Student: At the heart of this site is an arginine on a target helix, surrounded by antibody loops. The target is a bacterial DUF2000 domain-containing protein: MTTPTRFDWDTKIAVVLRDDLQDWQKLNVTAFTTSGIAATVDGVVGEPYVDGDGTKYLPMFRQPVLVFSADAQRLKTIHERALRRDVIVAIYPEAIFATNNDDDNRATITDVPTDQLVLAGIAVRGDKREVDKVVRGAAMHT

The starting binder is an antibody Fv: VH: QVQLVQSGAEVKKPGSSVKVSCKVSGGNFDIKVVNWVRQAPGQGLEWMGRINTIIDTVNYAQKFQGRVTITADESTSTAYMELSSLRSEDTAVYYCARFFPELNQEIWGQGTMVTVSS VL: DIQMTQSPSSLSASVGDRVTITCQASQDVDDDVNWYQHKPGKAPNLLISDADDLLTGVPSRFSGSGSGTHFTFTISSLQPEDIATYYCQHDAFFTPDTFGQGTKLEIK

Structure prediction before any mutation:
């Protein structure tokens, strides 16, 4: 029987936003890309919030989401690093700003080679050292 | 202690194929990302390809495109590299390698000598 | 593919010497360059990732630097066990990884 390691100490969640996005785009990219991590990683979401009257609210991530900015070239480098390293990856193709449903969103990239994708952002999760290596050269978003 | 254990040496005729296995053993580790590298006698290291089972992708060096197939079996924690249409210049030691972020180490298999002779 | 050109092809040095090996990429690879040590009869050993990041258990006499197209690998004080062939390797972009041709290091 293995004793669980401390989940929060060994892993990171990072979002990298292209630095020329408008504020609403940055918010939407962050929300969309992290939703896939929340849905697929066991134990990444914590316990429900309960207020002083006993009202329950949905739980949220139990670890920080670190948000970075990068220019288009840096984001492309980060994308390719993510694909060759031991991390899970969510992408936000720029084209989905112009679509309004999941089927159309996914269809924007089905015929696009990986190296020709135009991303507005990316989210990664994995071992903290791997995540740090992936996002190297991006600046914390201010 | 985690190891990458490769299949044994092989002697092959030109025009045939070889399939080298690479098993992750000695820990509770999945395959994830495995690179294949070879070294012919008197030559340098040559990258052949990579499989990433996290995102279900395989990438090949252009030199080997069409002759190499890299696969993985998650149930046995084993990656495979198959090289077809063998030539004498494919005589080499073939390695698999994986980085283990939990250990902050890249671990290599012991190597598999493949000799192609007529 | 991106070519990696090492200099020198071979090198002789004395124990205690500072050893420097360089690697030039045919195009900008950011800092996505790794350095390997390969001793006869053993598998290659990754010493430095991402140009300057020393792997666990690698002695501190090894170091790396560079970005873009020019990279340097240094052994600050050569030890007898450092006899090996050293390779740079890039893993940048959506291109195939490429090793340099190698630098054979010998003791005088």
């Amino acid at each position: 029987m293995t004793t669980p390691t401390r989940f929060d100490w060994d892993t990171k969640i990072a979002v990298v936003l292209r630095d020329d996005l408008q504020d609403w785009q940055k918010l939407n990219v962050t929300a969309f890309t992290t939703s896939g991590i929340a849905a697929t990683v066991d134990g990444v979401v914590g316990e429900p919030y309960v207020d002083g009257d006993g009202t329950k609210y949905l739980p949220m991530f139990r670890q920080p989401v670190l948000v970075f900015s990068a220019d288009a070239q840096r984001l492309k480098t980060i994308h390719e690093r993510a694909l060759r390293r031991d991390v899970i990856v969510a992408i936000y193709p720029e084209a989905i700003f112009a679509t309004n449903n999941d089927d159309d969103n996914r269809a924007t990239i089905t015929d696009v080679p990986t190296d020709q994708l135009v991303l507005a952002g990316i989210a990664v999760r994995g071992d903290k050292r791997e995540v740090d290596k992936v996002v190297r050269g991006a600046a914390m978003h201010t | 202690q985690v190891q990458l254990v490769q299949s044994g040496a092989e002697v092959k005729k030109p025009g045939s194929s070889v399939k080298v296995s690479c098993k992750v053993s000695g820990g509770n580790f999945d395959i994830k990302v495995v690179n294949w590298v070879r070294q012919a006698p008197g030559q340098g290291l040559e990258w052949m390809g990579r499989i990433n089972t996290i995102i279900d992708t395989v990438n090949y060096a252009q030199k080997f495109q069409g002759r190499v197939t890299i696969t993985a079996d998650e149930s046995t924690s084993t990656a495979y590299m198959e090289l077809s249409s063998l030539r004498s210049e494919d005589t080499a030691v073939y390695y698999c390698a994986r980085f283990f972020p939990e250990l902050n180490q890249e671990i290599w298999g012991q190597g598999t000598m493949v000799t192609v002779s007529s | 593919d991106i070519q990696m050109t090492q200099s020198p092809s071979s090198l002789s040095a004395s124990v205690g010497d500072r050893v420097t090996i360089t690697c030039q990429a045919s195009q900008d690879v950011d800092d996505d360059v790794n350095w390997y040590q390969h001793k006869p009869g053993k598998a290659p050993n990754l010493l430095i990732s991402d140009a300057d990041d020393l792997l666990t258990g690698v002695p501190s006499r090894f170091s790396g630097s560079g970005s873009g197209t020019h990279f340097t690998f240094t052994i600050s004080s050569l030890q007898p066990e450092d006899i090996a062939t050293y390779y740079c390797q890039h893993d940048a972009f959506f291109t195939p990884d490429t090793f340099g041709q190698g630098t054979k290091l010998e003791i005088k």

What does the site look like?

Tutor: That arginine, Arg84, belongs to a basic patch with Arg74, Arg81, Arg85, Lys133 and Arg136, faced by light-chain aspartates. The heavy chain meets Leu83, Asp86, Ile88, Arg129 and Glu130. Numbering is sequential along each chain; binder residues are marked heavy or light, and the others are the target's. The structures and binding effects, however plausible, are computed rather than measured. Each variant is built on and compared with the reference, the best design so far.

Student: How would light A92Y change engagement with the target?

Tutor: Predicted engagement weakens greatly. Light Ala92, in CDR-L3, only grazes Glu80, and tyrosine leaves no reliable model of the complex. There is probably too little room for a ring.

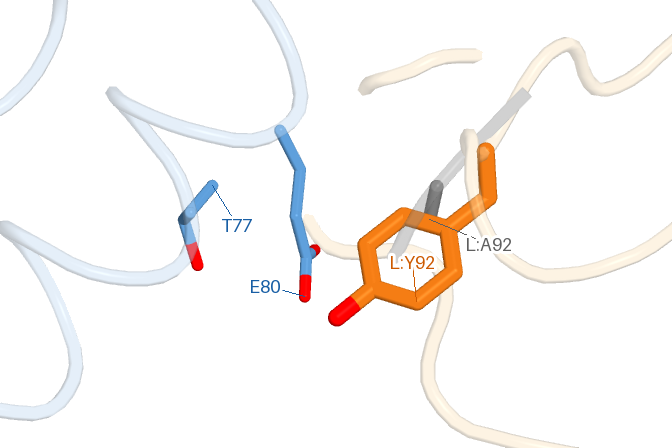
Light A92Y near Thr77 and Glu80, with the old side chain gray, the new one orange and target residues blue. Here and below, any dashes link polar atoms that lie close in one sampled model; the text follows the consensus of the predictions, so the two can differ.

Student: Could heavy N52Y/I55L with light F94S cost the binder some grip?

Tutor: Yes, the modelled grip loosens sharply, with no dependable pose. In the reference, heavy Asn52 hydrogen-bonds to the Leu83 backbone and heavy Ile55 packs against that leucine. Light Phe94 lies against Lys76, His79, Glu80, Leu83, Thr114 and Asp115. Serine could hardly cover that surface, but the mutations cannot be judged separately.

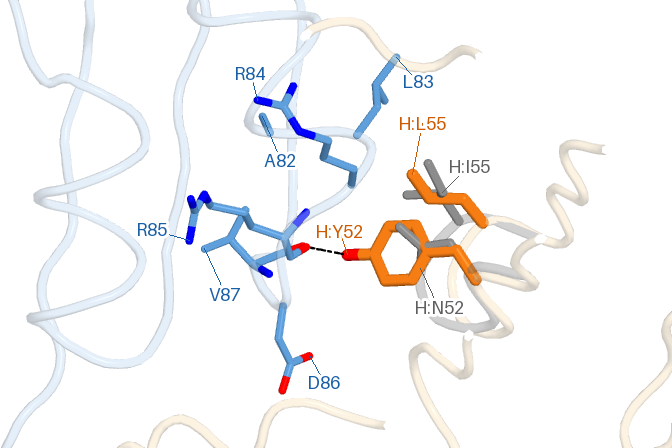
Heavy N52Y/I55L beside Leu83, Arg84 and Asp86.

Student: Does heavy K32H/P101Y with light F94H improve on the reference?

Tutor: No, predicted binding declines steeply, and the binder's placement is uncertain. Heavy Lys32 normally forms a salt bridge with Asp86, while heavy Pro101 rests on Asp86, Asp127 and Glu130. Histidine is usually neutral and more polar than phenylalanine, so it may replace neither the lysine's charge nor the greasy ring.

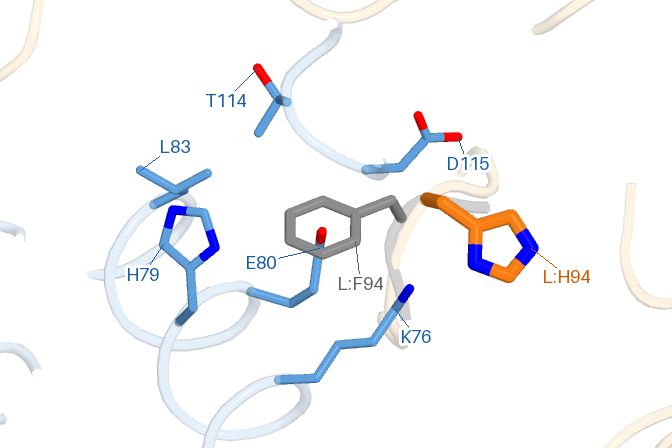
Light F94H among Lys76, His79, Glu80 and Leu83.

Student: What follows from heavy R50W/N52W with light F94L?

Tutor: Decline, predicted to be large. Heavy Arg50 packs against Arg84 in the reference, close to where heavy Asn52 holds the Leu83 backbone. Tryptophans might crowd this part of CDR-H2, and leucine offers less surface than phenylalanine. No trustworthy pose emerges to test either idea.

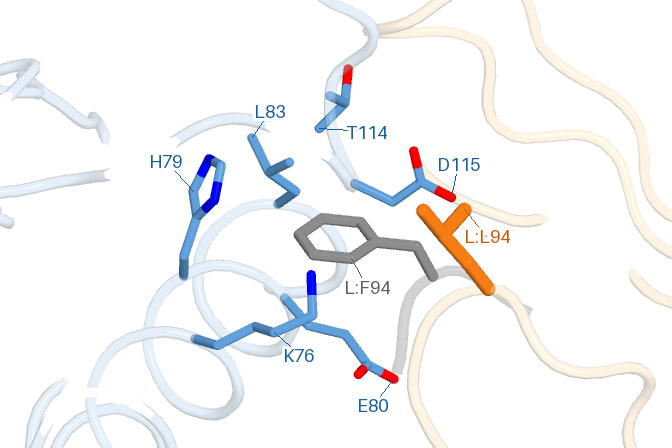
Light F94L among His79, Leu83, Thr114 and Asp115.

Student: Does binding rise after light D30S?

Tutor: No, it is predicted to fall. Light Asp30, in CDR-L1, forms salt bridges with Arg74 and Arg81, whereas serine merely brushes them and Thr77. The negative charge appears useful between these arginines.

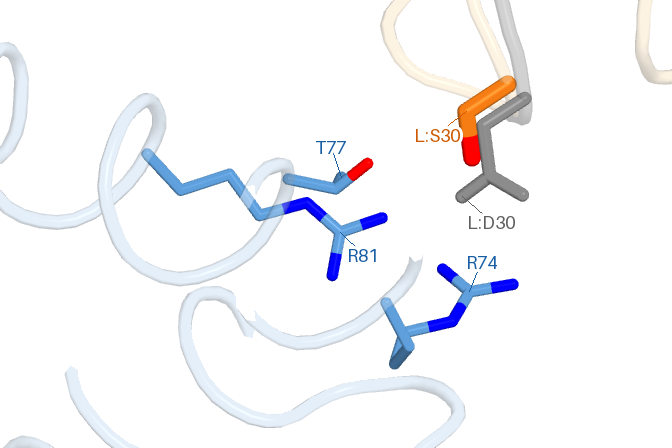
Light D30S near Arg74, Thr77 and Arg81.

Student: What does light D31V do to engagement?

Tutor: It strengthens predicted engagement, and this variant becomes the reference. Valine gives up the aspartate's salt bridges to Arg81 and Arg136 but still packs against Arg136. Light Phe93 also loses its packing on Glu80. These contacts do not explain the gain.

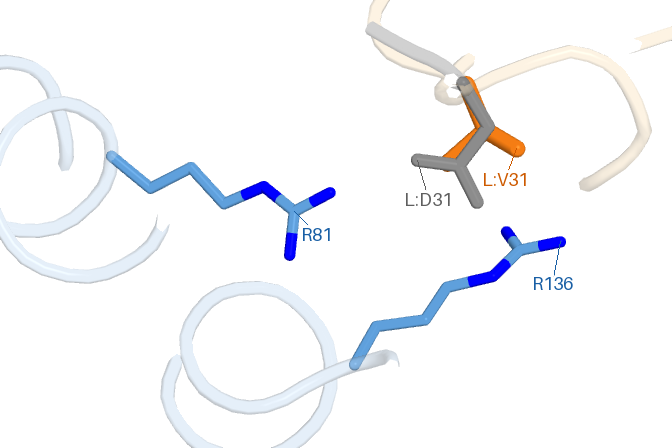
Light D31V beside Arg81 and Arg136.

Student: Could heavy F99L/P101R/L103M loosen the grip?

Tutor: Yes, the computed grip is much looser. In CDR-H3, leucine barely reaches Glu130, which heavy Phe99 packed against. Heavy Arg101 gains a salt bridge to Glu130 but brings positive charge near Arg85 and Lys133, a possible source of repulsion. Heavy Met103, like the leucine before it, only skims Arg129. Light Phe93 also loses its backbone hydrogen bond to Glu80.

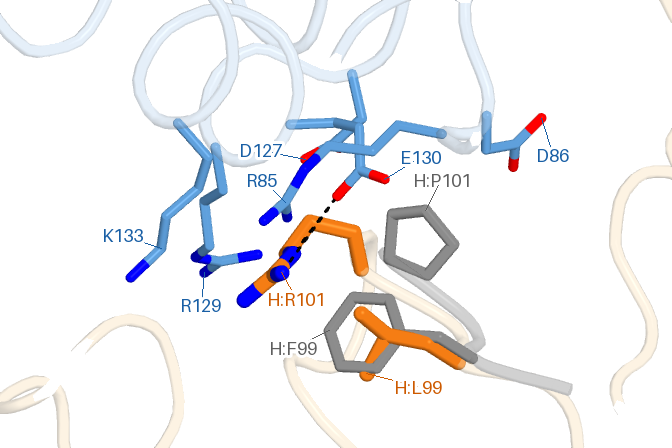
Heavy F99L/P101R near Arg85, Arg129, Glu130 and Lys133.

Student: Is binding better with light D32E than in the reference?

Tutor: No, predicted binding declines. Light Asp32 forms salt bridges with Arg81 and Arg84, despite sitting near the like-charged Glu80. Glutamate keeps those bridges and adds packing on Arg81, so the contacts offer no clear cause. Perhaps the longer side chain fits less comfortably.

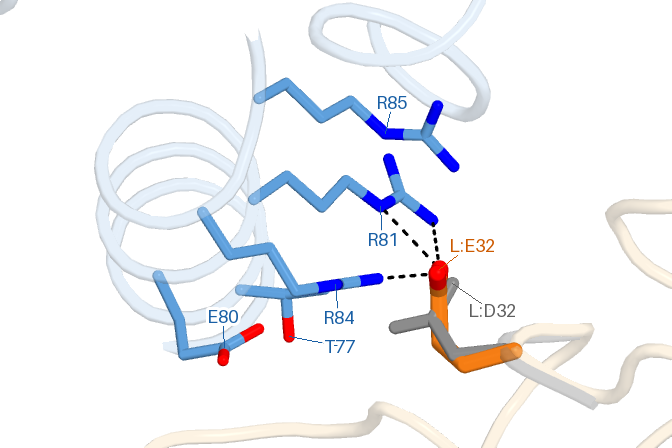
Light D32E among Glu80, Arg81 and Arg84.

Student: Sum up heavy I54K/I55L/E102W.

Tutor: Decline, in the predictions. Heavy Ile54 packs on Asp86, Val87 and Ile88; lysine keeps the Ile88 contact and forms a salt bridge with Asp86. Heavy Leu55 adds Val89 to the Leu83 contact, and heavy Trp102 reaches Arg6, where glutamate only grazed Arg129. However, heavy Lys32 and heavy Arg98 lose their bridges to Asp86, so the new lysine may simply compete with them.

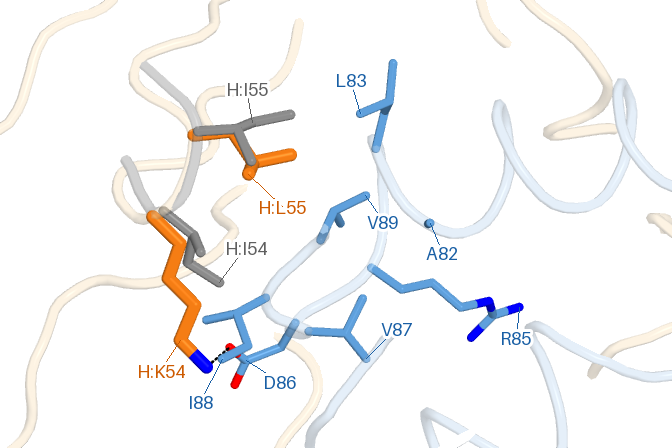
Heavy I54K/I55L near Leu83, Asp86, Ile88 and Val89.

Student: Does heavy V33E with light D30Q/D91Y raise binding?

Tutor: No, predicted binding falls a long way, and the pose is unresolved. In the reference, heavy Val33 packs on Arg84 and Arg85, while light Asp91 holds Arg84 through packing, a salt bridge and a backbone hydrogen bond. Tyrosine might crowd that arginine, and glutamine removes the charge facing Arg74 and Arg81.

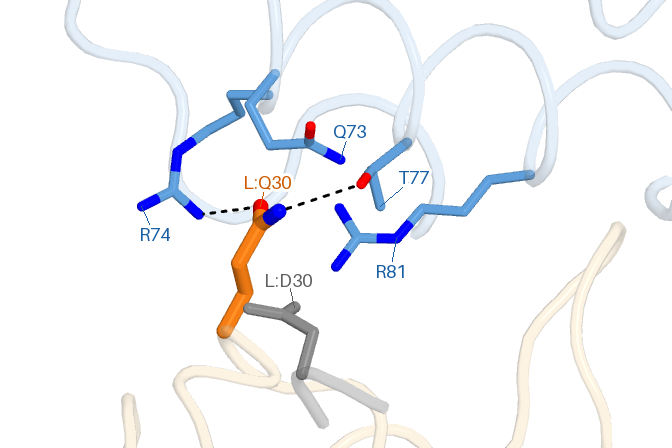
Light D30Q near Arg74, Thr77 and Arg81.

Student: How does engagement respond to light D30G/S49W/A92Y?

Tutor: It is predicted to weaken severely, with no credible pose. Light Ser49, a framework residue that hydrogen-bonds to Lys133, becomes far bulkier, and glycine removes the light Asp30 carboxylate. Light A92Y was already very damaging alone, so we learn little about the others.

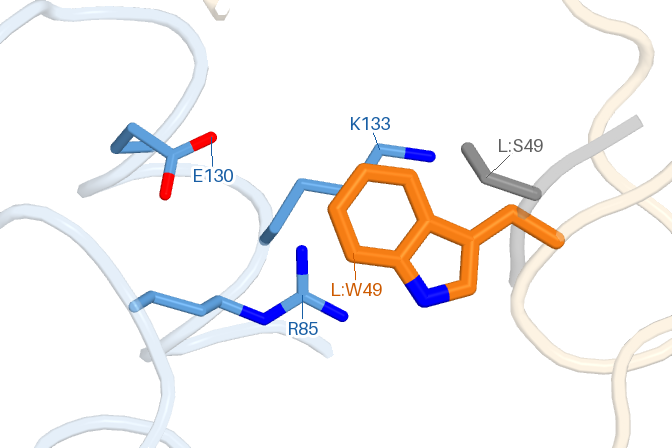
Light S49W near Arg85, Glu130 and Lys133.

Student: Might light D30E/D50Y/D53G cost some grip?

Tutor: Yes, a great deal of predicted grip, and the complex cannot be modelled with confidence. In the reference's CDR-L2, light Asp50 bridges Arg85 and Lys133, and light Asp53 also pairs with Lys133. Removing these acids plausibly leaves the lysine poorly compensated, though the longer light Glu30 could contribute.

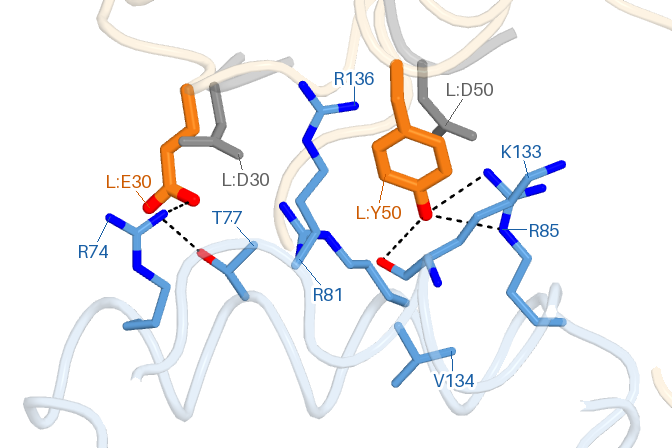
Light D30E/D50Y near Arg74, Arg81, Arg85 and Lys133.

Student: Against the reference, does heavy I54L with light D32L/D91W bind better?

Tutor: No, computed binding declines substantially. Heavy Leu54 keeps Asp86 but loses Val87 and Ile88. Light Leu32 packs on Thr77 and Glu80, and light Trp91 on Arg81 and Arg84, replacing the aspartates' salt bridges. Light Asp97 picks up Arg84, but light Asp30 loses its bridge to Arg81. Too much charge pairing may have been traded away.

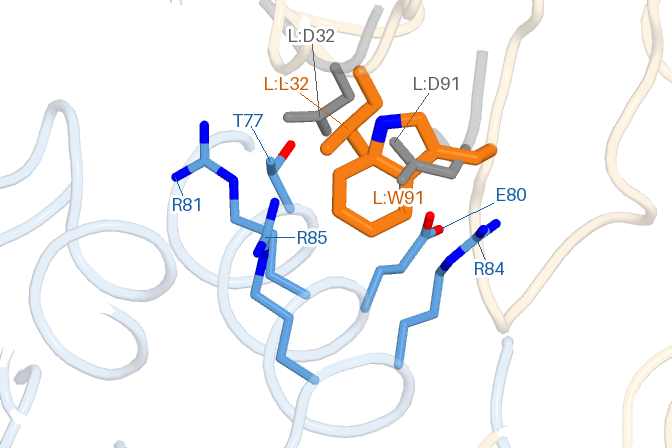
Light D32L/D91W among Thr77, Glu80, Arg81 and Arg84.

Student: Give me a verdict on light S49A.

Tutor: Decline, and a large one in the model. Alanine lacks the hydroxyl that hydrogen-bonds to Lys133 and scarcely touches that residue. This small polar contact seems to matter, even though it comes from the framework.

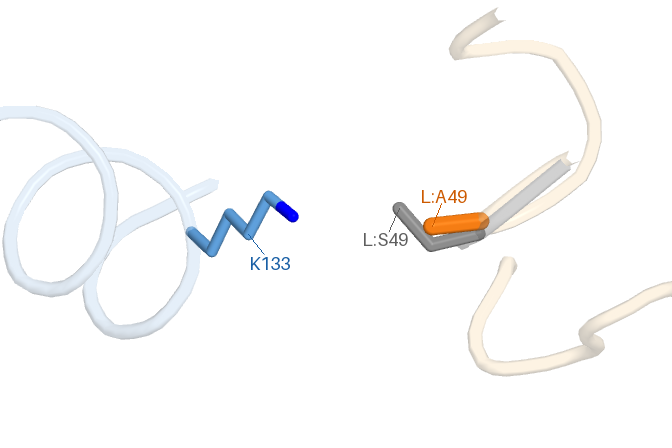
Light S49A beside Lys133.

Student: Does binding go up after light D32T?

Tutor: No, it is predicted to drop sharply, leaving no reliable pose. Neutral, branched threonine cannot reproduce the salt bridges to Arg81 and Arg84. Since glutamate did less harm, charge probably matters most here, with length also counting.

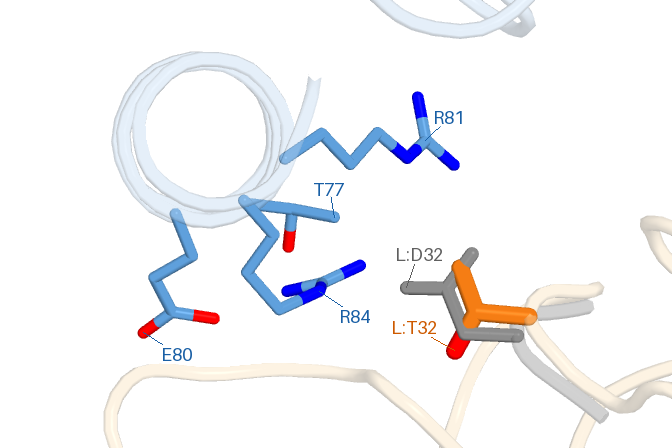
Light D32T near Glu80, Arg81 and Arg84.

Student: How would heavy K32Y affect engagement?

Tutor: It weakens modelled engagement. Tyrosine in CDR-H1 still packs against Asp86, but the lysine's salt bridge is gone. This acidic loop residue apparently prefers a positive partner at that position.

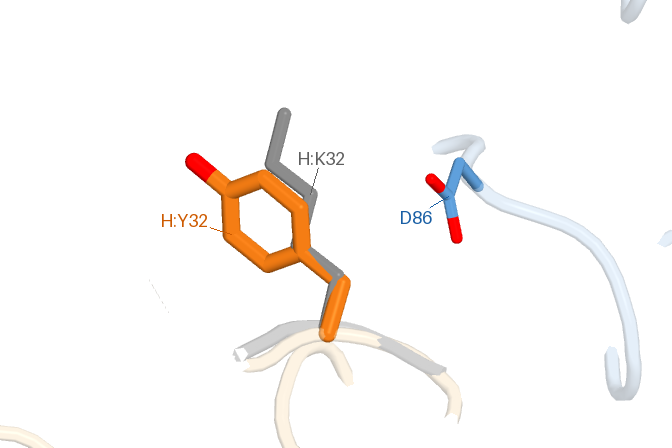
Heavy K32Y beside Asp86.

Student: Could heavy N104D with light V31D/D91V cost any grip?

Tutor: No, the predicted grip tightens greatly, making this the reference. Heavy Asp104 keeps the asparagine's packing on Arg129 and adds a salt bridge. Light Asp31 returns, restoring bridges to Arg81 and Arg136. Light Val91 gives up the salt bridge and backbone hydrogen bond to Arg84 but still packs there, while light Phe93 gains packing on Glu80, Leu83 and Arg84. Better seating of that ring may help, though no mutation can be credited alone.

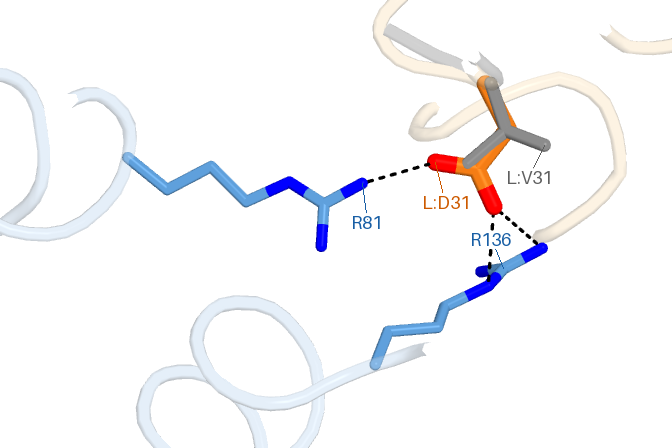
Light V31D beside Arg81 and Arg136.

Student: Which design is best overall?

Tutor: That last variant: VH: QVQLVQSGAEVKKPGSSVKVSCKVSGGNFDIKVVNWVRQAPGQGLEWMGRINTIIDTVNYAQKFQGRVTITADESTSTAYMELSSLRSEDTAVYYCARFFPELDQEIWGQGTMVTVSS VL: DIQMTQSPSSLSASVGDRVTITCQASQDVDDDVNWYQHKPGKAPNLLISDADDLLTGVPSRFSGSGSGTHFTFTISSLQPEDIATYYCQHVAFFTPDTFGQGTKLEIK

Because light D31V is reversed, it differs from the start only by heavy N104D and light D91V. Together they give much better predicted binding, with a confidently modelled interface.

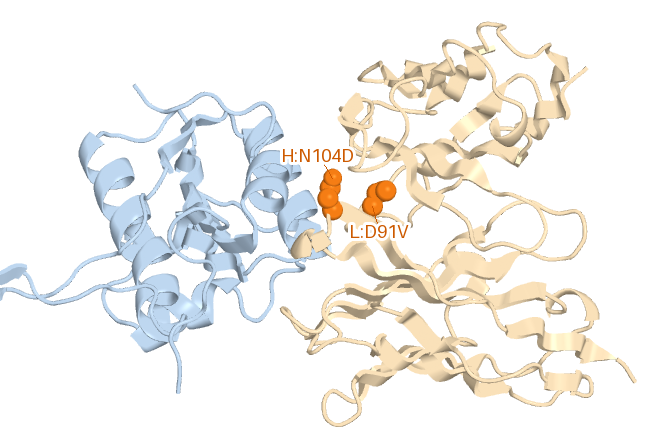
The final complex, with the target pale blue, the binder pale orange and side chains that differ from the start as orange spheres.

Student: What does this target want from a binder?

Tutor: The predictions favor aspartates at light 30 and 32, facing Arg74, Arg81 and Arg84, a serine hydroxyl at light 49 for Lys133, and lysine at heavy 32 for Asp86. Single mutations support each of these. Light 31 is more forgiving, accepting valine or aspartate. The best design also pairs an acid at heavy 104 with Arg129 and places a compact nonpolar side chain at light 91 against Arg84.

With less certainty, since they changed only in combinations, the predictions favor keeping light Asp50 by Arg85 and Lys133, light Phe94 against the helix, and heavy Asn52, Ile54, Phe99 and Pro101. They argue against a large ring at light 92, against lengthening or neutralizing light Asp32 and, more tentatively, against aromatics at light 91 or added positive charge near Arg85 and Lys133.